Biochemist: The target is a peptidoglycan-binding protein from Myxococcota: MNSRSMLDALGYGTDRRELERFQRDYNRLPPKRLLPLTGRFDEATAQAIELAYESRELFKLARDGV

The starting antibody Fv, with heavy chain (HC) and light chain (LC) each numbered sequentially, is: VH: QVQLQQSGPELEKPGASVKISCKASGYTSTDAATNWVKQSHGKSLEWIGLILFESGFTSYNQKFRGKATLTVDKSSSTAYMDLLSLTSEDSAVYFCARIEFGPEPTVYWGSGTPVTVSS VL: DIELTQSPAIMSASPGEKVTMTCSASSSVNILHWYQQKSGTSPKRWIYDISNLESGVPGRFSGSGSGNSYSLTISSVEAEDDATYYCQQFDSLTVTFGSGTKVEIK

Backbone model:
């Protein structure tokens, strides 16, 4: 499964604004590991997408709230 | 727009069990979670647990392990909570709260199900 | 096992007054929300992730804080703000609600 498919499963589009939205959401959630807000599929962002996807139910719960 | 319908009030004896339902209607998604919350009269909110509709995964407040069991029926978009071995301390209003995941998530609340356990 | 203690438990205010309530955590919190519950109704999420107002929430509400200490402020209270306010945290798949602050508008 590629980064674009993983990002789609997390509820993001693949354009620059949507990638930046992912980066912002990732950065505000635990463990608060900071990505540059580039809107690009750089190596750090691709790794973050994969980590978020592996725990996607937890990521969505934390992102969207209770 | 989603609406939640909870099952009606329950009057039970100590030692009984009750099953409370929370049905979502309107445009619904299985990419969702339902939380259950207890509120005793004049007291704060207590989180009981959550369940994910797609996987059936559950997470419970340790206080409610063995007391509450959460299940879902995806085909009817209904979440259930079973309360076991009721005591007067279980008398409360029980709320369901549903979140549909996405770019514009909304938390929907049921109106609550009162449960009264006679002493 | 984070405990959220809110202060004051009960407060009174007259229309136009500024009110501030606090939520103190027993250990550091990463994700904190505020709920409003009016008498006889279900709770509503009011402020999410410390300081973001939910849609439809009046601009007189604000939230702030970090670590163990968080605040909800109403810059100029109105009669419709008569409610109980709860802070709520999420950590490691568990949710905790605070003890609540009841605001009575006179």
């Amino acid at each position: 499964m590629n980064s674009r498919s993983m990002l789609d499963a997390l509820g993001y589009g693949t354009d620059r604004r949507e990638l930046e939205r992912f980066q912002r959401d990732y950065n505000r959630l635990p463990p608060k590991r900071l990505l540059p807000l580039t809107g690009r599929f750089d190596e750090a962002t691709a790794q973050a997408i994969e980590l978020a996807y592996e725990s996607r139910e937890l990521f969505k719960l934390a992102r969207d709230g209770v | 727009q989603v609406q939640l319908q909870q099952s009606g009030p329950e009057l039970e004896k100590p030692g009984a069990s009750v099953k409370i339902s929370c049905k979502a209607s309107g445009y619904t998604s299985t990419d969702a979670a339902t939380n259950w919350v207890k509120q005793s009269h004049g007291k704060s909110l207590e989180w009981i647990g959550l369940i994910l509709f797609e996987s059936g995964f559950t997470s419970y407040n340790q206080k409610f392990r063995g007391k509450a069991t959460l299940t879902v029926d995806k085909s009817s978009s209904t979440a259930y909570m079973d309360l076991l071995s009721l005591t007067s301390e279980d008398s409360a209003v029980y709320f369901c709260a549903r979140i549909e995941f996405g770019p514009e998530p909304t938390v929907y609340w049921g109106s609550g199900t009162p449960v009264t356990v006679s002493s | 096992d984070i405990e959220l203690t809110q202060s004051p438990a009960i407060m009174s205010a007259s229309p136009g007054e500024k009110v501030t309530m606090t939520c103190s955590a027993s250990s550091s919190v990463n994700i904190l929300h505020w709920y409003q519950q009016k008498s006889g109704t279900s709770p509503k999420r009011w402020i999410y992730d410390i300081s973001n107002l939910e849609s439809g929430v009046p601009g007189r509400f604000s939230g702030s804080g970090s670590g163990n200490s968080y605040s909800l402020t109403i810059s100029s209270v109105e009669a419709e703000d008569d409610a109980t306010y709860y802070c709520q945290q999420f950590d490691s798949l568990t949710v905790t609600f605070g003890s609540g602050t009841k605001v009575e508008i006179k």

Structural biologist: All structures and binding effects here are computed predictions, not experimental findings.

Biochemist: What does LC D49Y do?

Structural biologist: It is predicted to be neutral, so the starting sequence remains the working design. The CDR-L2 aspartate forms a salt bridge with target R28. Tyrosine instead lies against target R28 and L29 and hydrogen-bonds to the backbone of A62 and R63. The new contacts may roughly repay the lost charge pair.

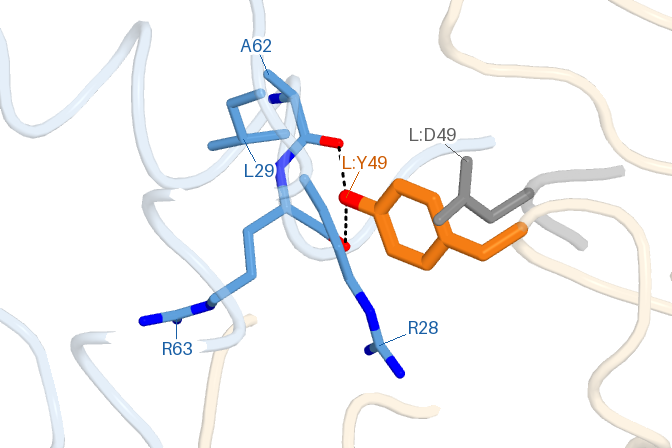
LC D49Y near target R28, L29, A62 and R63, with the old side chain gray, the new one orange and target residues blue. In every panel, a dashed line is a polar contact in that particular model; a bond that most other predictions lack is treated as absent in the text.

Biochemist: And HC F101Q, in CDR-H3?

Structural biologist: That candidate underperforms in silico. Phenylalanine rests against target K60, L61 and D64, while the glutamine variant has no reliable placement. Losing the broad aromatic surface is a plausible cost in this setting.

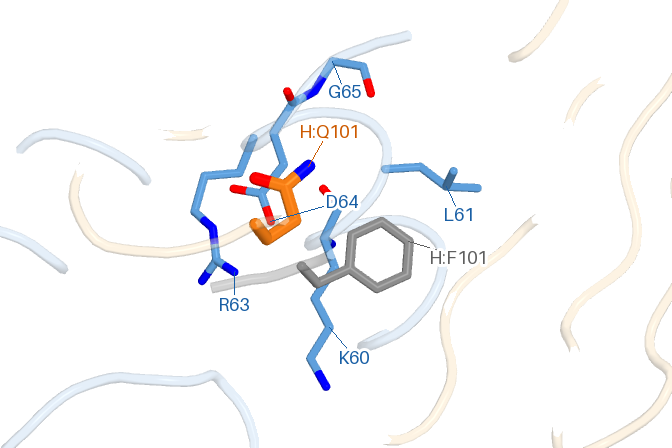
HC F101Q overlaid on the earlier pose, with target K60, L61 and R63 to G65.

Biochemist: What about HC I99L, in the same loop?

Structural biologist: It is expected to make little difference and is not kept. Isoleucine contacts target D64, and leucine extends that to G65 and V66. However, LC I31 loses target A62, and LC R45 loses its hydrogen bond to the target D64 backbone, so the gains and losses may cancel.

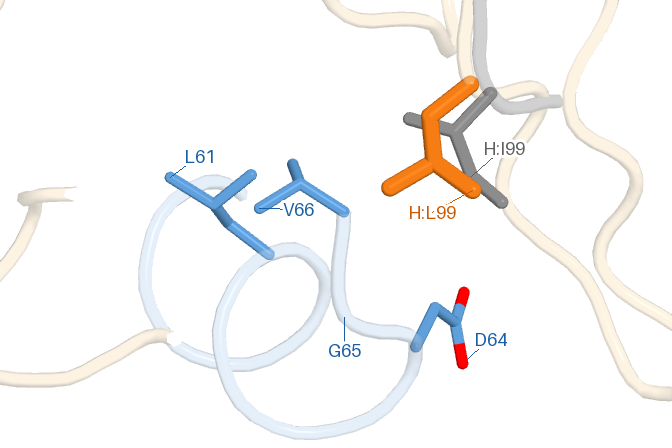
HC I99L beside target L61, D64, G65 and V66.

Biochemist: How does HC N35T fare?

Structural biologist: The prediction is neutral, and asparagine stays. Both side chains touch target V66 from CDR-H1, and HC I99 gains a contact with that valine. Exchanging one small polar residue for another seems to change little here.

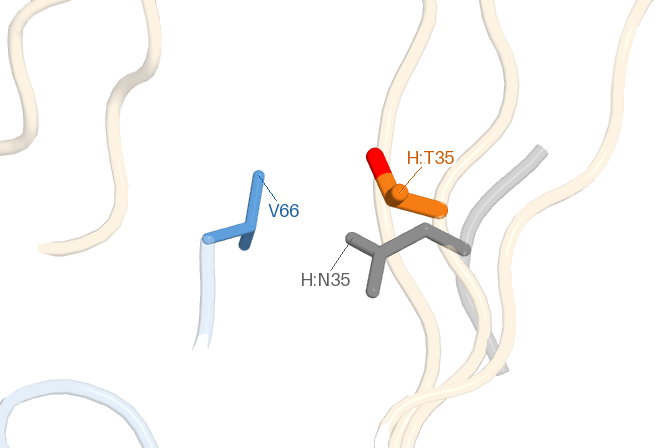
HC N35T next to target V66.

Biochemist: Suppose HC D31L and E54D come together with LC N30T and F90L.

Structural biologist: The combination is predicted to be strongly deleterious. In the working design, HC D31 forms a salt bridge with target K60, LC N30 meets target P30 and K32, and LC F90 covers target L61 and A62. HC E54 has no consistent partner. The candidate cannot be placed with confidence; losing the charge pair or the aromatic ring could matter, but their shares are unknown.

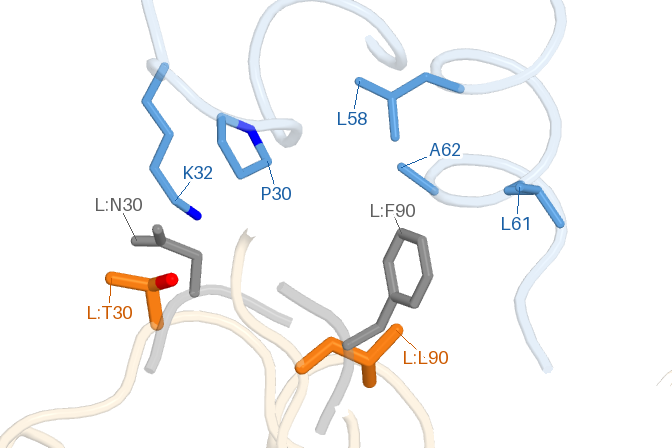
LC F90L and N30T overlaid on the earlier pose, with target P30, K32, L58, L61 and A62.

Biochemist: And HC N35G with LC N30D, I31V and L93R?

Structural biologist: Together they are expected to hurt. Beforehand, HC N35 touches target V66, LC N30 and I31 lie around target P30, and LC L93 meets target L58. The new arrangement is uncertain. Trimming side chains and putting a charge beside a target leucine might spoil the fit, though no single mutation can be blamed.

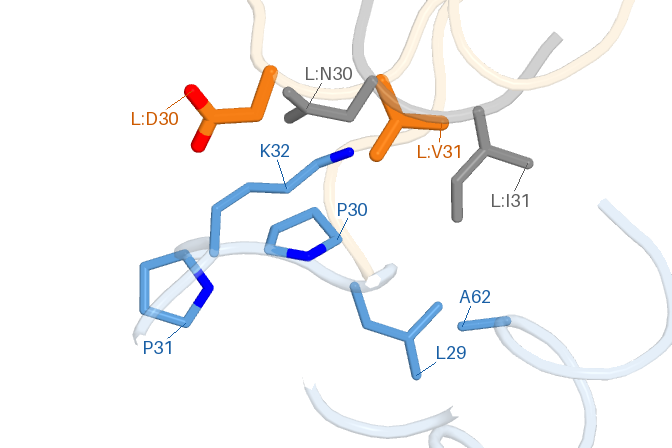
LC N30D and I31V with target L29 to K32 and A62.

Biochemist: What happens with HC D31P alone?

Structural biologist: It underperforms badly in silico. Proline cannot replace the CDR-H1 aspartate's salt bridge to target K60, and no dependable pose emerges. Its ring also restricts the backbone, which may disturb the loop.

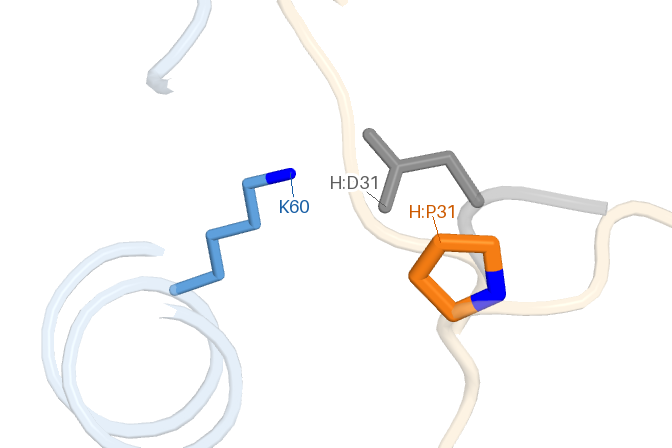
HC D31P with target K60.

Biochemist: And HC D31L alone?

Structural biologist: This is predicted to be deleterious, though less severely. Leucine also gives up the pairing with target K60 and leaves the pose uncertain. Since it lacks proline's backbone restriction, the missing negative charge is the likely common cause.

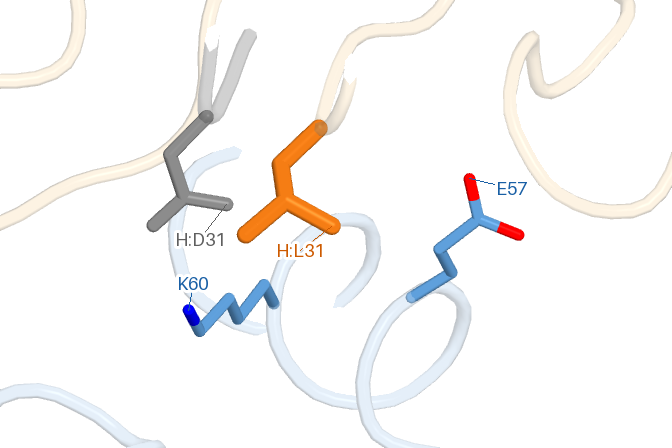
HC D31L with target E57 and K60.

Biochemist: What about HC S55A, F57T and F101Q together with LC Q88N?

Structural biologist: This candidate outperforms the start in silico and becomes the working design, with all four mutations. The pose shifts. In CDR-H2, HC S55 gives up its hydrogen bond to target E57, although alanine still touches that residue. HC T57 now supplies a hydrogen bond to the glutamate, where phenylalanine had no stable contact.

HC Q101 trades the ring's packing for hydrogen bonds to target R21 and D64 and a contact with R63. An amide can both accept and donate, which suits those oppositely charged partners. In CDR-L3, LC Q88 only grazes target V66, whereas asparagine hydrogen-bonds to its backbone. Target D64 also leaves HC G102 and P105 and gains HC A33 and N35.

Because HC F101Q alone is expected to hurt, its value probably depends on the accompanying mutations and the shifted pose. The credit belongs to the set.

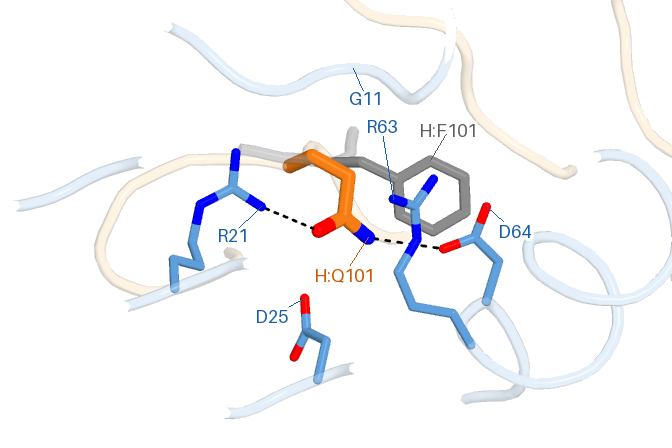
HC F101Q with the old binder overlaid on the new pose, near target G11, R21, D25, R63 and D64.

Biochemist: From there, what does LC V95F do?

Structural biologist: It is expected to hurt a great deal. This CDR-L3 valine fits against target G65 and V66, at the end of the target chain. With phenylalanine the complex is poorly defined, perhaps because the ring is too bulky for that space.

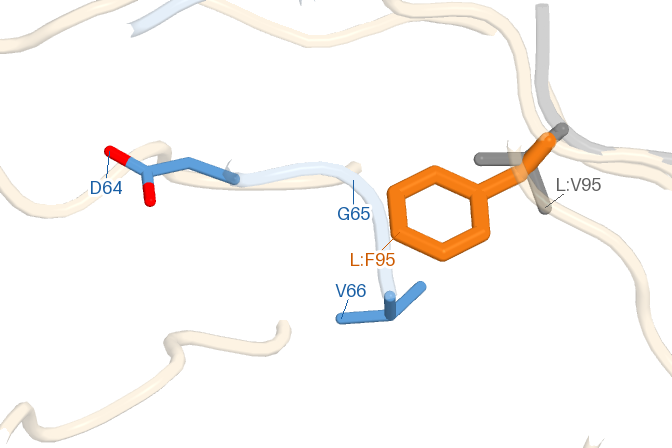
LC V95F overlaid on the earlier pose, with target D64, G65 and V66.

Biochemist: How about pairing HC I99L with LC D49Y?

Structural biologist: The pair is predicted to be beneficial, and both join the working design. HC I99 contacts target D64 and V66, while leucine only skims R63 through V66. LC Y49 keeps the aspartate's packing against target R28 but loses the salt bridge. Those local changes do not explain the gain.

Elsewhere, HC A97, HC V107 and LC F90 gain contact with target V66, although LC F90 loses target A62. Better enclosure of the nonpolar valine may be the advantage. Each mutation is neutral on the starting design, so either the pairing or the new background could matter.

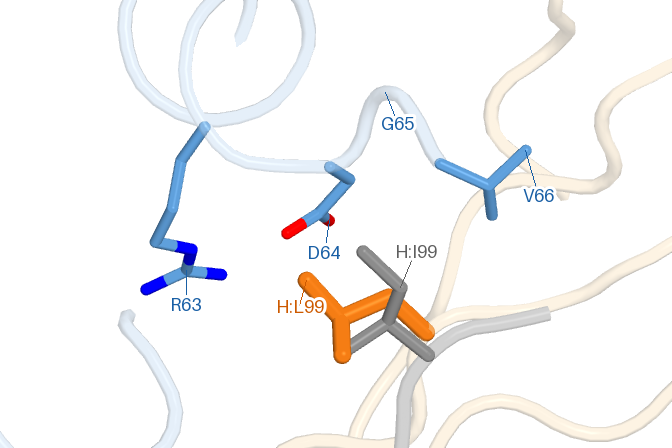
HC I99L beside target R63, D64, G65 and V66.

Biochemist: What about HC T58F, S59L and A97V with LC L93E?

Structural biologist: That candidate underperforms by a wide margin in silico. In the working design, HC S59 rests on target L61, which HC T58 just brushes. HC A97 meets target V66, and LC L93 covers target L61 and A62. There is no trustworthy new pose. Larger side chains may crowd these nonpolar patches, and glutamate is costly to bury, but the effects cannot be separated.

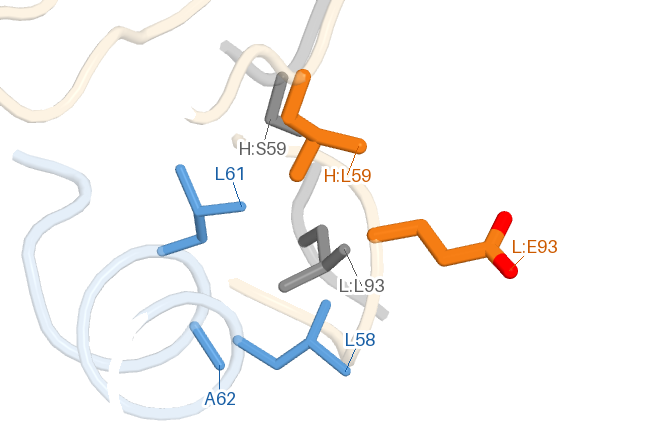
LC L93E and HC S59L overlaid on the earlier pose, with target L58, L61 and A62.

Biochemist: And HC T57H?

Structural biologist: A deleterious effect is predicted. Threonine hydrogen-bonds to target E57, whereas histidine finds no lasting partner. The pose moves, and despite some new contacts, HC L50 loses target L61 and HC L52 loses target E57 and K60. The short hydroxyl side chain probably helps hold CDR-H2 against this helix.

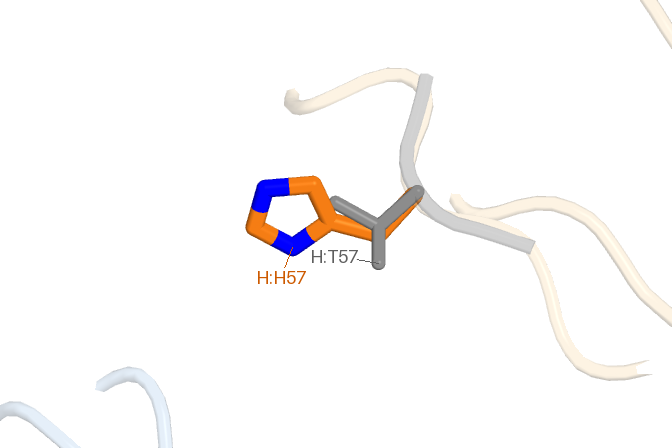
HC T57H with the old binder overlaid on the new pose.

Biochemist: How does HC D31L behave in this background?

Structural biologist: Here it is predicted to be strongly deleterious. The aspartate makes only glancing contact with target K60 and D64, yet the leucine variant has no convincing placement. Such light contacts do not explain so large a loss, though longer-range attraction to the lysine may contribute.

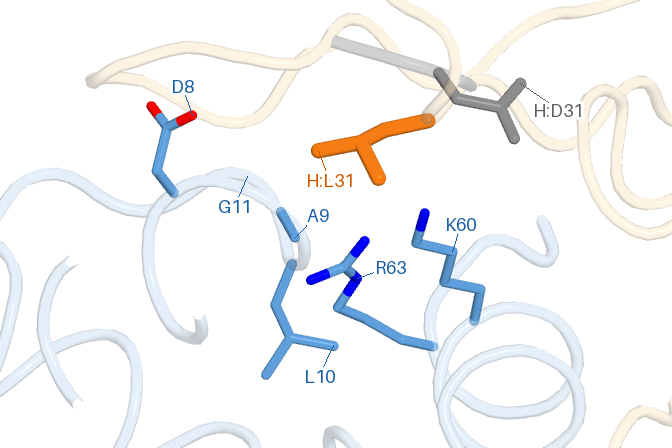
HC D31L overlaid on the earlier pose, with target D8 to G11, K60 and R63.

Biochemist: What does HC G102Q do?

Structural biologist: It is expected to help and is carried into the working design. This CDR-H3 glycine hydrogen-bonds to target R21 through its backbone. Glutamine reaches farther, bonding to target E18 and the backbone of G11. Meanwhile, HC Q101 gains a backbone hydrogen bond to target R21 and a contact with G11, and HC L99 settles against target D64. The long polar side chain seems to engage groups that glycine cannot reach.

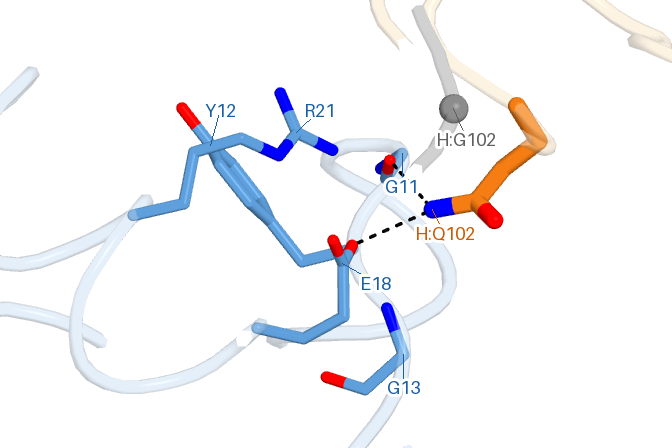
HC G102Q with target G11, Y12, G13, E18 and R21.

Biochemist: And HC D31P on that design?

Structural biologist: It underperforms severely in silico. Aspartate again has its salt bridge to target K60, while proline holds no consistent contact. The pose shifts, taking HC L50 off target L61 and HC L52 off target E57 and K60. New contacts elsewhere apparently fail to compensate, which suggests that the aspartate helps orient the heavy chain.

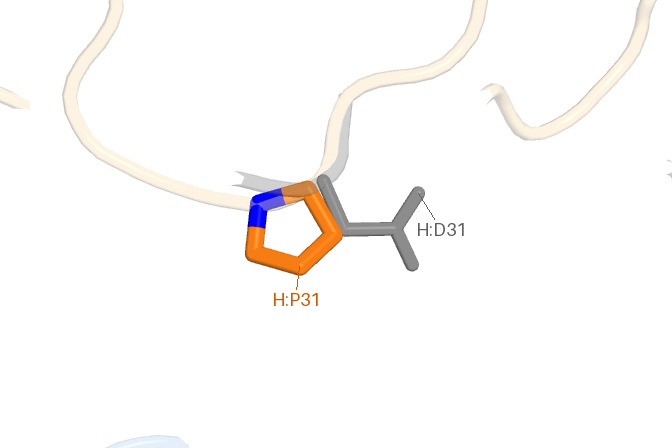
HC D31P with the old binder overlaid on the new pose.

Biochemist: Which design comes out best overall?

Structural biologist: The one carrying HC S55A, F57T, I99L, F101Q and G102Q with LC D49Y and Q88N. It far outperforms the start in silico, and its interface is confidently predicted.

Its sequence is: VH: QVQLQQSGPELEKPGASVKISCKASGYTSTDAATNWVKQSHGKSLEWIGLILFEAGTTSYNQKFRGKATLTVDKSSSTAYMDLLSLTSEDSAVYFCARLEQQPEPTVYWGSGTPVTVSS VL: DIELTQSPAIMSASPGEKVTMTCSASSSVNILHWYQQKSGTSPKRWIYYISNLESGVPGRFSGSGSGNSYSLTISSVEAEDDATYYCNQFDSLTVTFGSGTKVEIK

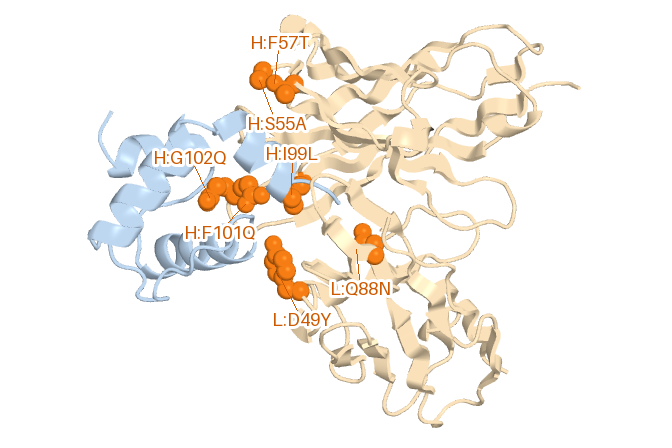
The whole final complex, with the target pale blue, the binder pale orange and the side chains that differ from the start as orange spheres.

Biochemist: So what does this target want from a binder?

Structural biologist: The predictions favor polar partners for its charged residues: aspartate at HC 31 for target K60, threonine at HC 57 for target E57, and glutamines at HC 101 and 102 for target R21, D64, E18 and the G11 backbone. Glutamine at HC 101 is favored only in company with other mutations. At LC 49, either aspartate or tyrosine can engage target R28.

They also favor nonpolar cover for the target helix around L58, L61 and A62, supplied by HC L50 and L52 and LC F90 and L93. Target V66 sits against compact side chains, including LC V95 and HC V107, while HC N35, LC Y35 and LC N88 hydrogen-bond to its backbone. Several of these roles rest on modelled contacts alone.

The changes to avoid are leucine or proline at HC 31, histidine at HC 57 and a bulky ring at LC 95. A charge at LC 93 also looks unfavorable, although that evidence comes only from combined mutations.